How does a binder grip a patch built mostly of loops, where exposed hydrophobic side chains sit among amides, charges and backbone groups that need hydrogen-bond partners? That is the problem posed by this cupredoxin domain-containing protein from Azospirillum. Every structure and every effect on binding described here is a computer prediction, and none has been measured.

Target sequence: MRTLTHGTATLLLALAVLAGSAAPSHAETVVVEQAGKKFSTPELTIRKGDTVTFANKDPITHNVYSQSSGNAFDVKTQKPGESSDVTFSAPGDVDVQCAIHPGMKLRIHVGN

The starting binder is a nanobody (VHH): EVQLVESGGGLVQAGGSLRLSCVASGIISNGVVLAWYRQPPGNERDWVATIIGDKAIYADSVKGRFTVSRDNAKNTLYLQMNSLEPEDTATYYCWDRKRDIWGQGTLVTVSS

A model of the two together, with the target as the first chain:
């Protein structure tokens, strides 16, 4: 009979607390489409660090921009079938518009 | 109340150039999104170009031939039109996106 009295068994307990760590979340991606000269929703709620993919599903050119403080951006022209990703890094309300078509508006609420 | 007034239209031969002006009666700053549209005789208004801040986007039909610029000190938006074609014949309007106001238009006729 061999006796195994190695002290190595006591080191394994320190690794039990891996699952509860609040990894601050991976960034989420949400799709918003442009079709019929409208955004697919008039309103969207996301968290800071999330990305919105703006997908042009119309047969005409669109644009997506905002001048809201802390989250200003302009994707320039989006030709039919093009998509543009925008990451929102600051909490707050963001007014998103098309610079080509009157009435195309989307409000994004960016939480913490 | 802000008003927009276009000028500089006229008759020009194909291959020629014109510069249009749009003068605002109120303050224009870099935060103001301004655009040019055109309405060919008997047709709907078509988008030509938009300026957002100091950057511009263009319809494919005019890209490389037309240039939009602004002079905020003069409250003026410009459209430089080069290599004009008969298909460019239209009444040209300027538009203030935020205020949703239009000028009265200036007629451009391009003869062959």
């Amino acid at each position: 009979m061999r006796t195994l009295t190695h002290g190595t068994a006591t080191l394994l307990l320190a690794l039990a607390v891996l699952a509860g760590s609040a990894a601050p979340s991976h960034a989420e991606t949400v799709v918003v489409e442009q079709a019929g000269k409208k955004f697919s929703t008039p309103e969207l709620t996301i968290r800071k660090g999330d990305t919105v993919t703006f997908a042009n599903k119309d047969p005409i050119t669109h644009n997506v921009y905002s001048q809201s403080s802390g989250n200003a951006f302009d994707v320039k022209t989006q030709k039919p079938g093009e998509s543009s990703d925008v990451t929102f890094s600051a909490p707050g309300d963001v007014d998103v518009q098309c610079a080509i078509h009157p009435g195309m508006k989307l409000r994004i609420h960016v939480g913490n | 109340e802000v008003q927009l007034v276009e000028s500089g239209g006229g008759l020009v031969q194909a291959g020629g150039s014109l510069r249009l002006s749009c003068v605002a009666s109120g303050i224009i700053s870099n935060g103001v999104v301004l655009a040019w549209y055109r309405q060919p005789p008997g047709n709907e208004r078509d988008w030509v170009a938009t300026i957002i801040g100091d950057k511009a986007i263009y319809a494919d039909s005019v890209k490389g031939r037309f240039t939009v610029s602004r002079d905020n000190a003069k409250n003026t938006l410009y459209l430089q039109m080069n290599s004009l074609e008969p298909e460019d014949t239209a009444t040209y309007y300027c538009w203030d996106r935020k205020r949703d106001i239009w000028g009265q238009g200036t007629l451009v006729t391009v003869s062959s």

Residues are numbered sequentially along each chain, not by an antibody scheme. Edits always refer to the binder. At the start, its three binding loops, CDR1 to CDR3, meet the target around Tyr65, Lys76 and the stretch from Gln97 to Met104, while framework residues Tyr37 and Trp47 contact the target's Ile100.

## Design 1

What happens with G31D in CDR1 and T50V and I52V in CDR2? The design comes out behind the start in the prediction, with no reliable binding pose. Valine cannot make Thr50's hydrogen bond to the backbone of the target's Ala99, and it offers less surface than Ile52, which rests on the target's Tyr65 and Ala99. Either loss could matter, as could the new charge.

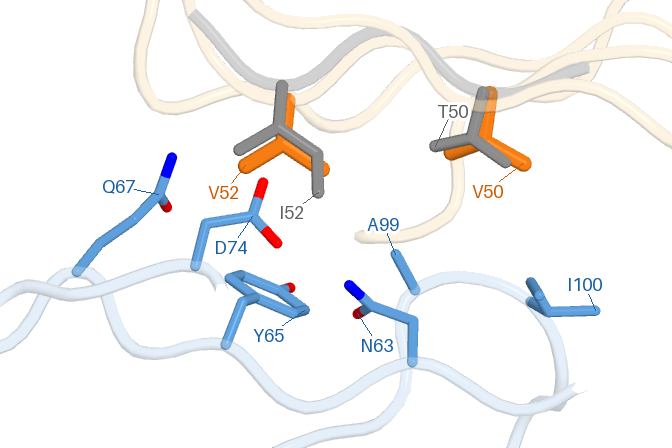
I52V and T50V near the target's Tyr65 and Ala99, with old side chains gray, new ones orange and target residues blue. These views use one predicted model apiece and draw its polar contacts as dashes; the text follows the consensus of the predictions, so the two can differ.

## Design 2

How do V33F, I57Y and W95L, one in each CDR, fare? This is expected to be a much weaker binder, and its placement is uncertain. Larger rings may crowd the spots where Val33 meets the target's Tyr65 and Ile57 meets its Asn63, Lys76 and Thr77. Leucine also replaces the broad Trp95 ring lying against the target's Pro102.

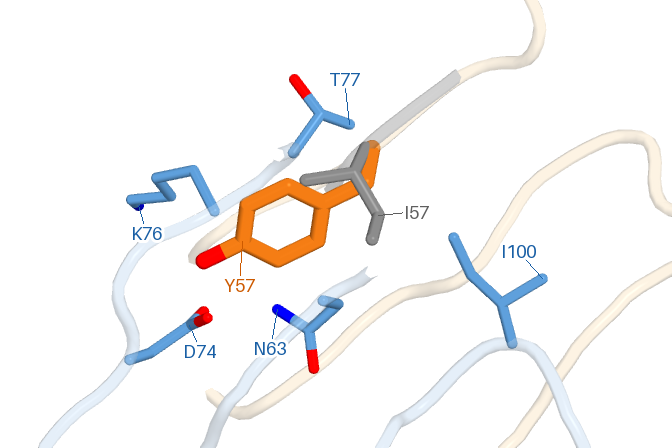
I57Y, overlaid on the earlier pose, with the target's Asn63, Lys76 and Thr77.

## Design 3

What about T50P and I52Q in CDR2, with R97K in CDR3? The design comes out far behind in the prediction, without a dependable pose. Proline removes the hydroxyl at 50, and glutamine makes a hydrophobic contact polar. Lysine keeps Arg97's charge but may not reproduce its hydrogen bonds to the backbone of the target's Cys98 and Met104.

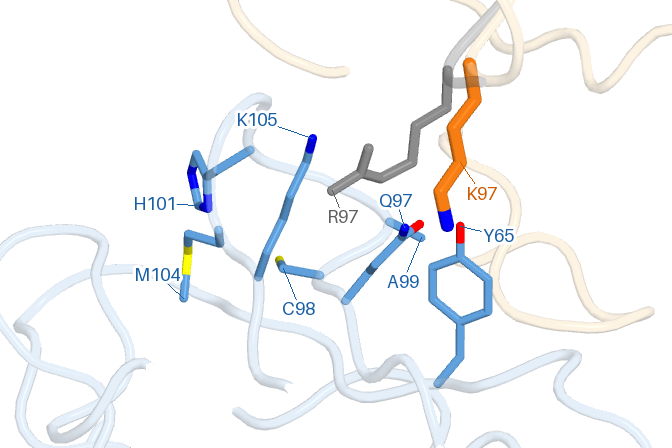
R97K, overlaid on the earlier pose, with the target's Gln97, Cys98 and Met104.

## Design 4

What does K55S in CDR2 do alone? It is expected to give a stronger binder. Lys55 sits close to the target's Lys76, one positive charge beside another, whereas serine hydrogen-bonds to that lysine. Trading repulsion for attraction probably explains the gain, and this becomes the best design so far.

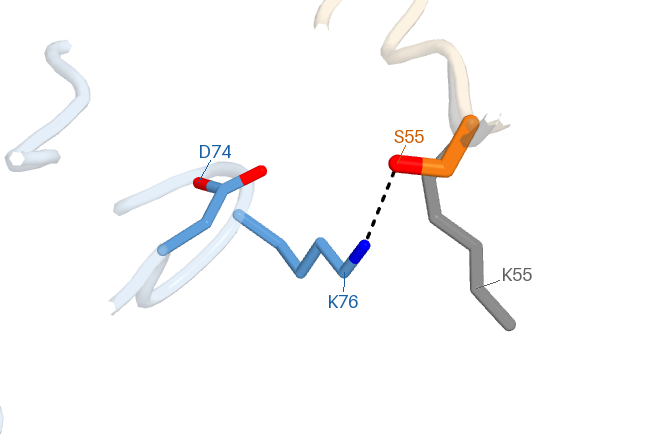
K55S with the target's Asp74 and Lys76.

## Design 5

With Ser55 in place, how do G31P, I52Y and R97N perform? They come out behind in the prediction. Tyr52 adds hydrogen bonds to the target's Asn63 and Asp74, but Pro31 loses the backbone bond to its Gln67, and Asn97 only grazes the region that arginine held. The losses may outweigh the gains, though no single edit can be blamed.

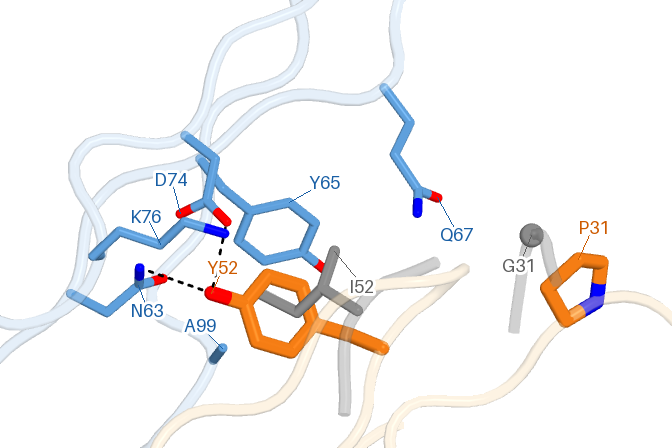
I52Y and G31P with the target's Asn63, Tyr65, Gln67 and Asp74.

## Design 6

Where do I57V, W95Q and R97T lead? A much weaker binder is expected, and no clear pose emerges. All three side chains shrink, which plausibly loosens CDR2 around the target's Lys76 and CDR3 around its Cys98 and Pro102 at once.

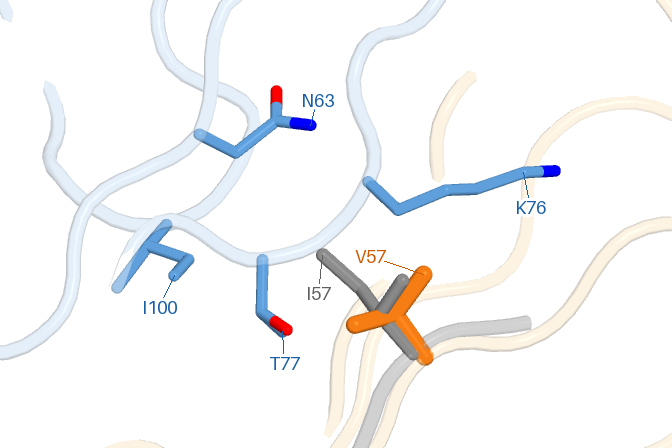
I57V, overlaid on the earlier pose, with the target's Asn63, Lys76, Thr77 and Ile100.

## Design 7

And I57N, W95V and R97L at the same positions? This design comes out far behind in the prediction, also with no settled pose. Asparagine makes a packing residue polar, valine covers much less than tryptophan, and leucine's side chain cannot hydrogen-bond. Their separate costs are unknown.

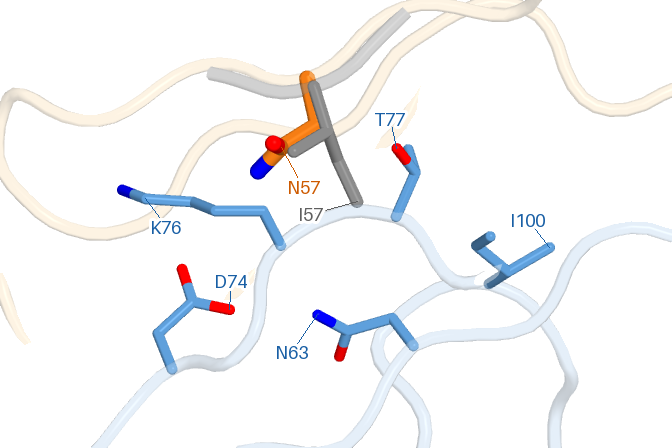
I57N, overlaid on the earlier pose, with the target's Asn63, Lys76 and Thr77.

## Design 8

What is the effect of S55Y alone? The result is expected to be a much weaker binder. Tyrosine leans on the target's Lys76 in place of serine's hydrogen bond, and the binder's Ile57 loses contact with the target's Asn63, Lys76 and Thr77. The ring seems to dislodge its neighbor, and new contacts from Arg97 to the target's Pro102 do not compensate.

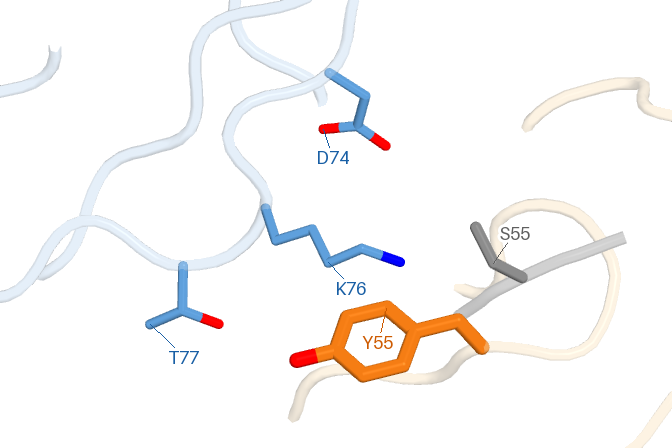
S55Y with the target's Asp74, Lys76 and Thr77.

## Design 9

How does I57M in CDR2 compare? It comes out about level in the prediction and is not kept. Flexible methionine covers the target's Asn63, Lys76 and Thr77 as isoleucine does. It gives up the target's Ile100, and the binder's Ile52 leaves the target's Ala99, apparently at little net cost.

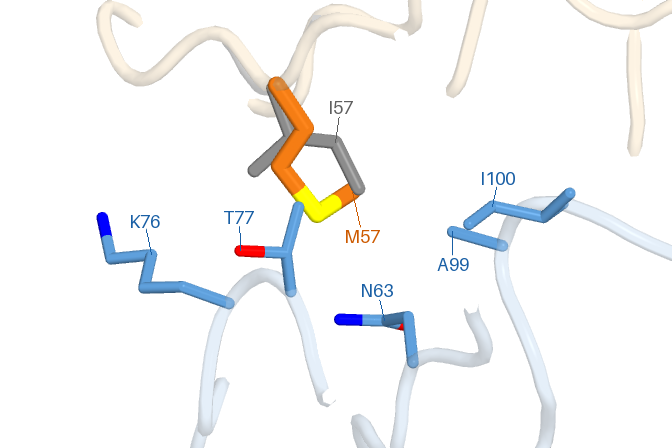
I57M with the target's Asn63, Lys76, Thr77 and Ile100.

## Design 10

What if I57M comes with N30S in CDR1 and I52L in CDR2? The combination comes out ahead in the prediction and becomes the best design so far. Leu52 keeps the target's Tyr65 and trades Ala99 for Asp74, while the binder's Val33 picks up Ala99. Ser30 makes no lasting contact, but Asn30 hardly did either. Since Met57 alone changes little, repacking around Leu52 is a plausible but unproven cause.

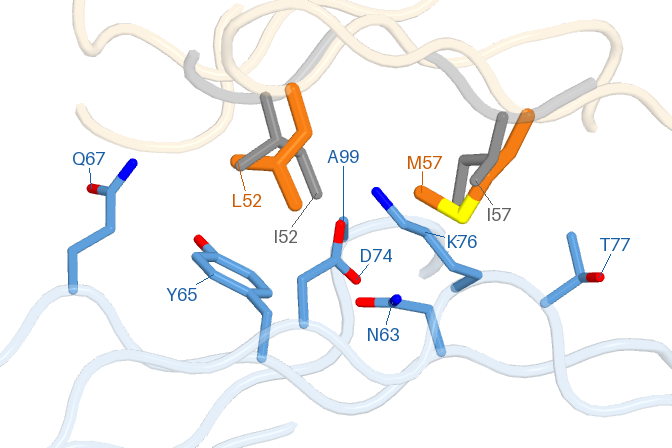
I57M and I52L with the target's Asn63, Tyr65, Asp74 and Lys76.

## Design 11

On this new background, what do T50M, S55F and R97I do? They are expected to make a much weaker binder, with no trustworthy pose. Each swaps a hydrogen-bonding side chain for a hydrophobic one, likely leaving the target's Lys76, Gln97 and nearby backbone without partners.

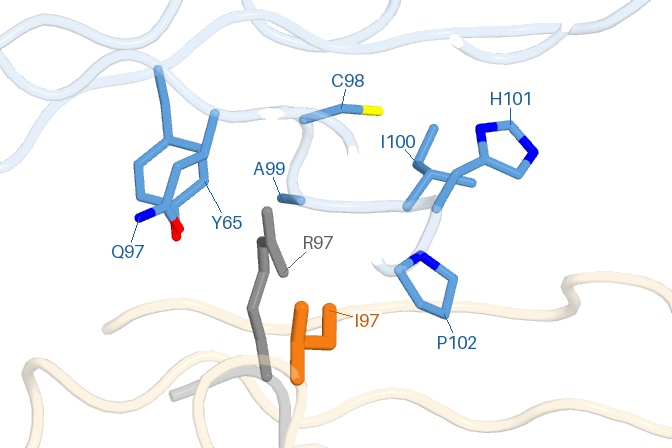
R97I, overlaid on the earlier pose, with the target's Tyr65, Gln97 and Cys98.

## Design 12

How does S55Y behave alongside Leu52 and Met57? It comes out behind in the prediction. Tyrosine gains a hydrogen bond to the target's Thr77 but loses the one to Lys76, and the binder's Met57 also parts from that lysine. Crowding again seems likely. The binder's Arg97 additionally ends up near the target's like-charged Lys105.

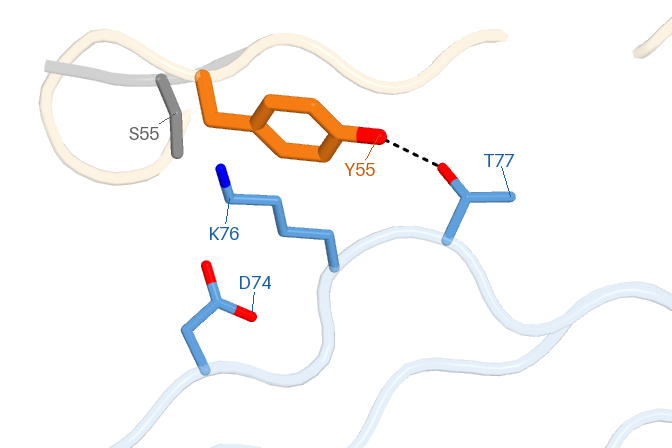
S55Y with the target's Lys76 and Thr77 and neighboring Asp74.

## Design 13

What follows from L52Y alone? The design is expected to be a much weaker binder and has no convincing pose. The ring may be too bulky for leucine's place against the target's Tyr65 and Asp74. Tyr52 does find room in design 5, however, so its fit probably depends on its neighbors.

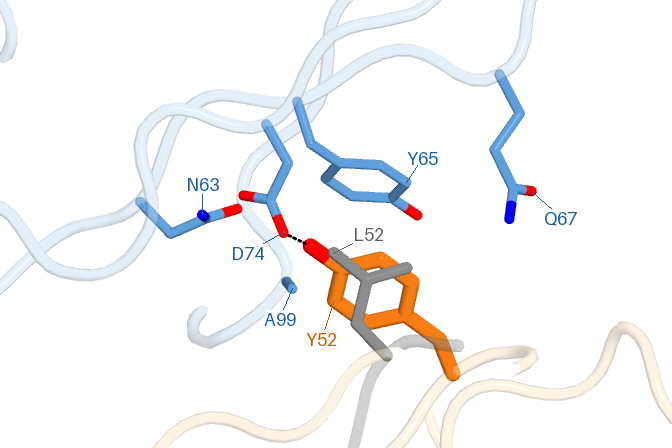
L52Y with the target's Asn63, Tyr65 and Asp74.

## Design 14

How do G31R and V33I in CDR1 work with T50I? They come out far behind in the prediction. Arg31 adds a hydrogen bond to the backbone of the target's Gln67, but Ile33 loses touch with its Ala99, and Ile50 packs on Ala99 and Ile100 without threonine's hydrogen bond. The binder's Arg97 shifts from the target's Gln97 and Met104 toward Tyr65. The extra bulk may disturb the fit.

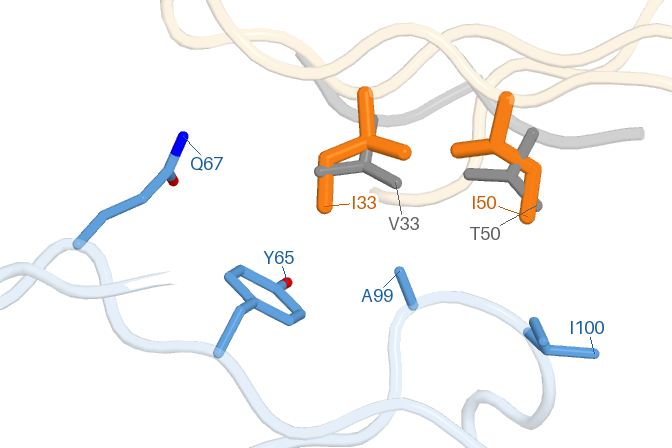
V33I and T50I with the target's Tyr65, Ala99 and Ile100.

## Design 15

What about G31S, S55Q and, in CDR3, D100R? A much weaker binder is expected, with its pose unresolved. Serine restricts the backbone at 31, glutamine lengthens the partner of the target's Lys76, and arginine reverses a charge that only skims the target's Pro102. The contacts do not reveal which matters.

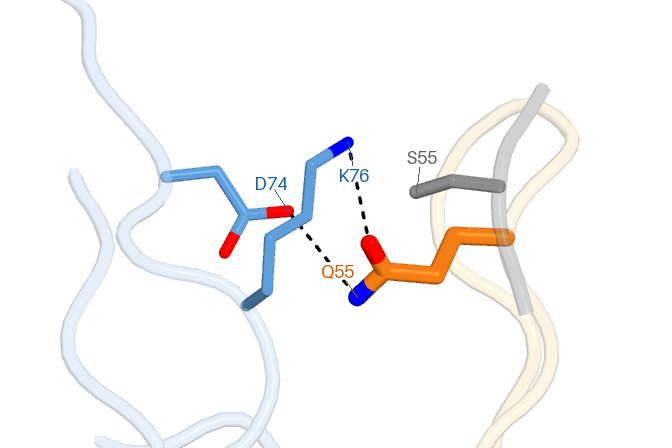
S55Q with the target's Asp74 and Lys76.

## Design 16

What does R97N do alone? It comes out ahead in the prediction and is kept. The shorter amide retains hydrogen bonds to the target's Gln97 and Cys98 backbone, drops the one to Met104, and both bonds to and packs against Tyr65. The binder's Lys98 now reaches the target's Tyr65 and Gln67, although Val33 loses the target's Ala99. This tighter polar network probably explains the gain. The same edit appears in design 5 with different neighbors, a reminder that a combination can conceal a useful change.

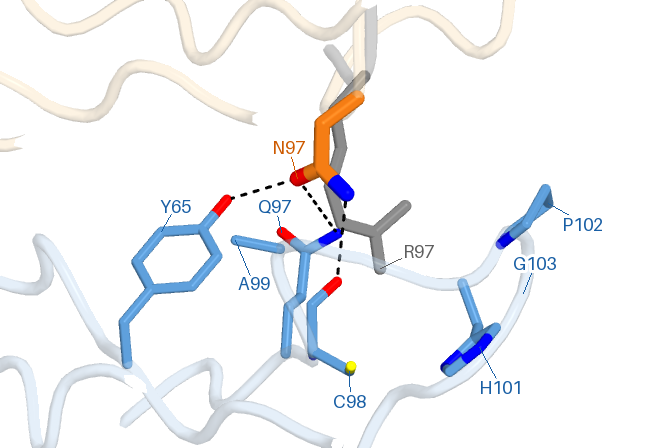
R97N with the target's Tyr65, Gln97 and Cys98.

## What this target wants

Design 16 is the best overall. It carries N30S, I52L, K55S, I57M and R97N, has a confidently modelled interface, and is expected to be a much stronger binder than the start.

Final sequence: EVQLVESGGGLVQAGGSLRLSCVASGIISSGVVLAWYRQPPGNERDWVATILGDSAMYADSVKGRFTVSRDNAKNTLYLQMNSLEPEDTATYYCWDNKRDIWGQGTLVTVSS

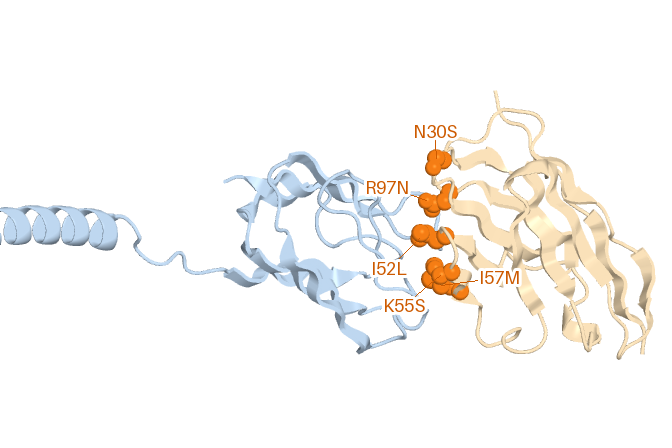
The final complex, with the target pale blue, the binder pale orange and side chains changed from the start as orange spheres.

The predictions favor moderate hydrophobic side chains beside compact hydrogen-bonding ones. On the binder, Val33 and Leu52 cover the target's Tyr65, and methionine or isoleucine at 57 covers its Asn63, Lys76 and Thr77. Trp47 and Trp95 lie against the target's loop from Ile100 to Pro102, whose Ile100 backbone bonds to the binder's Tyr37.

The best-supported polar choices are serine at 55, facing the target's Lys76, and asparagine at 97, facing its Tyr65, Gln97 and Cys98. The predictions also favor keeping Gly31 and Thr50 for their hydrogen bonds, and Trp95 for its broad ring, though these are only ever changed in combinations. They argue against a positive charge beside the target's Lys76, against tyrosine at binder positions 52 and 55, and against stripping out several hydrogen-bonding side chains at once.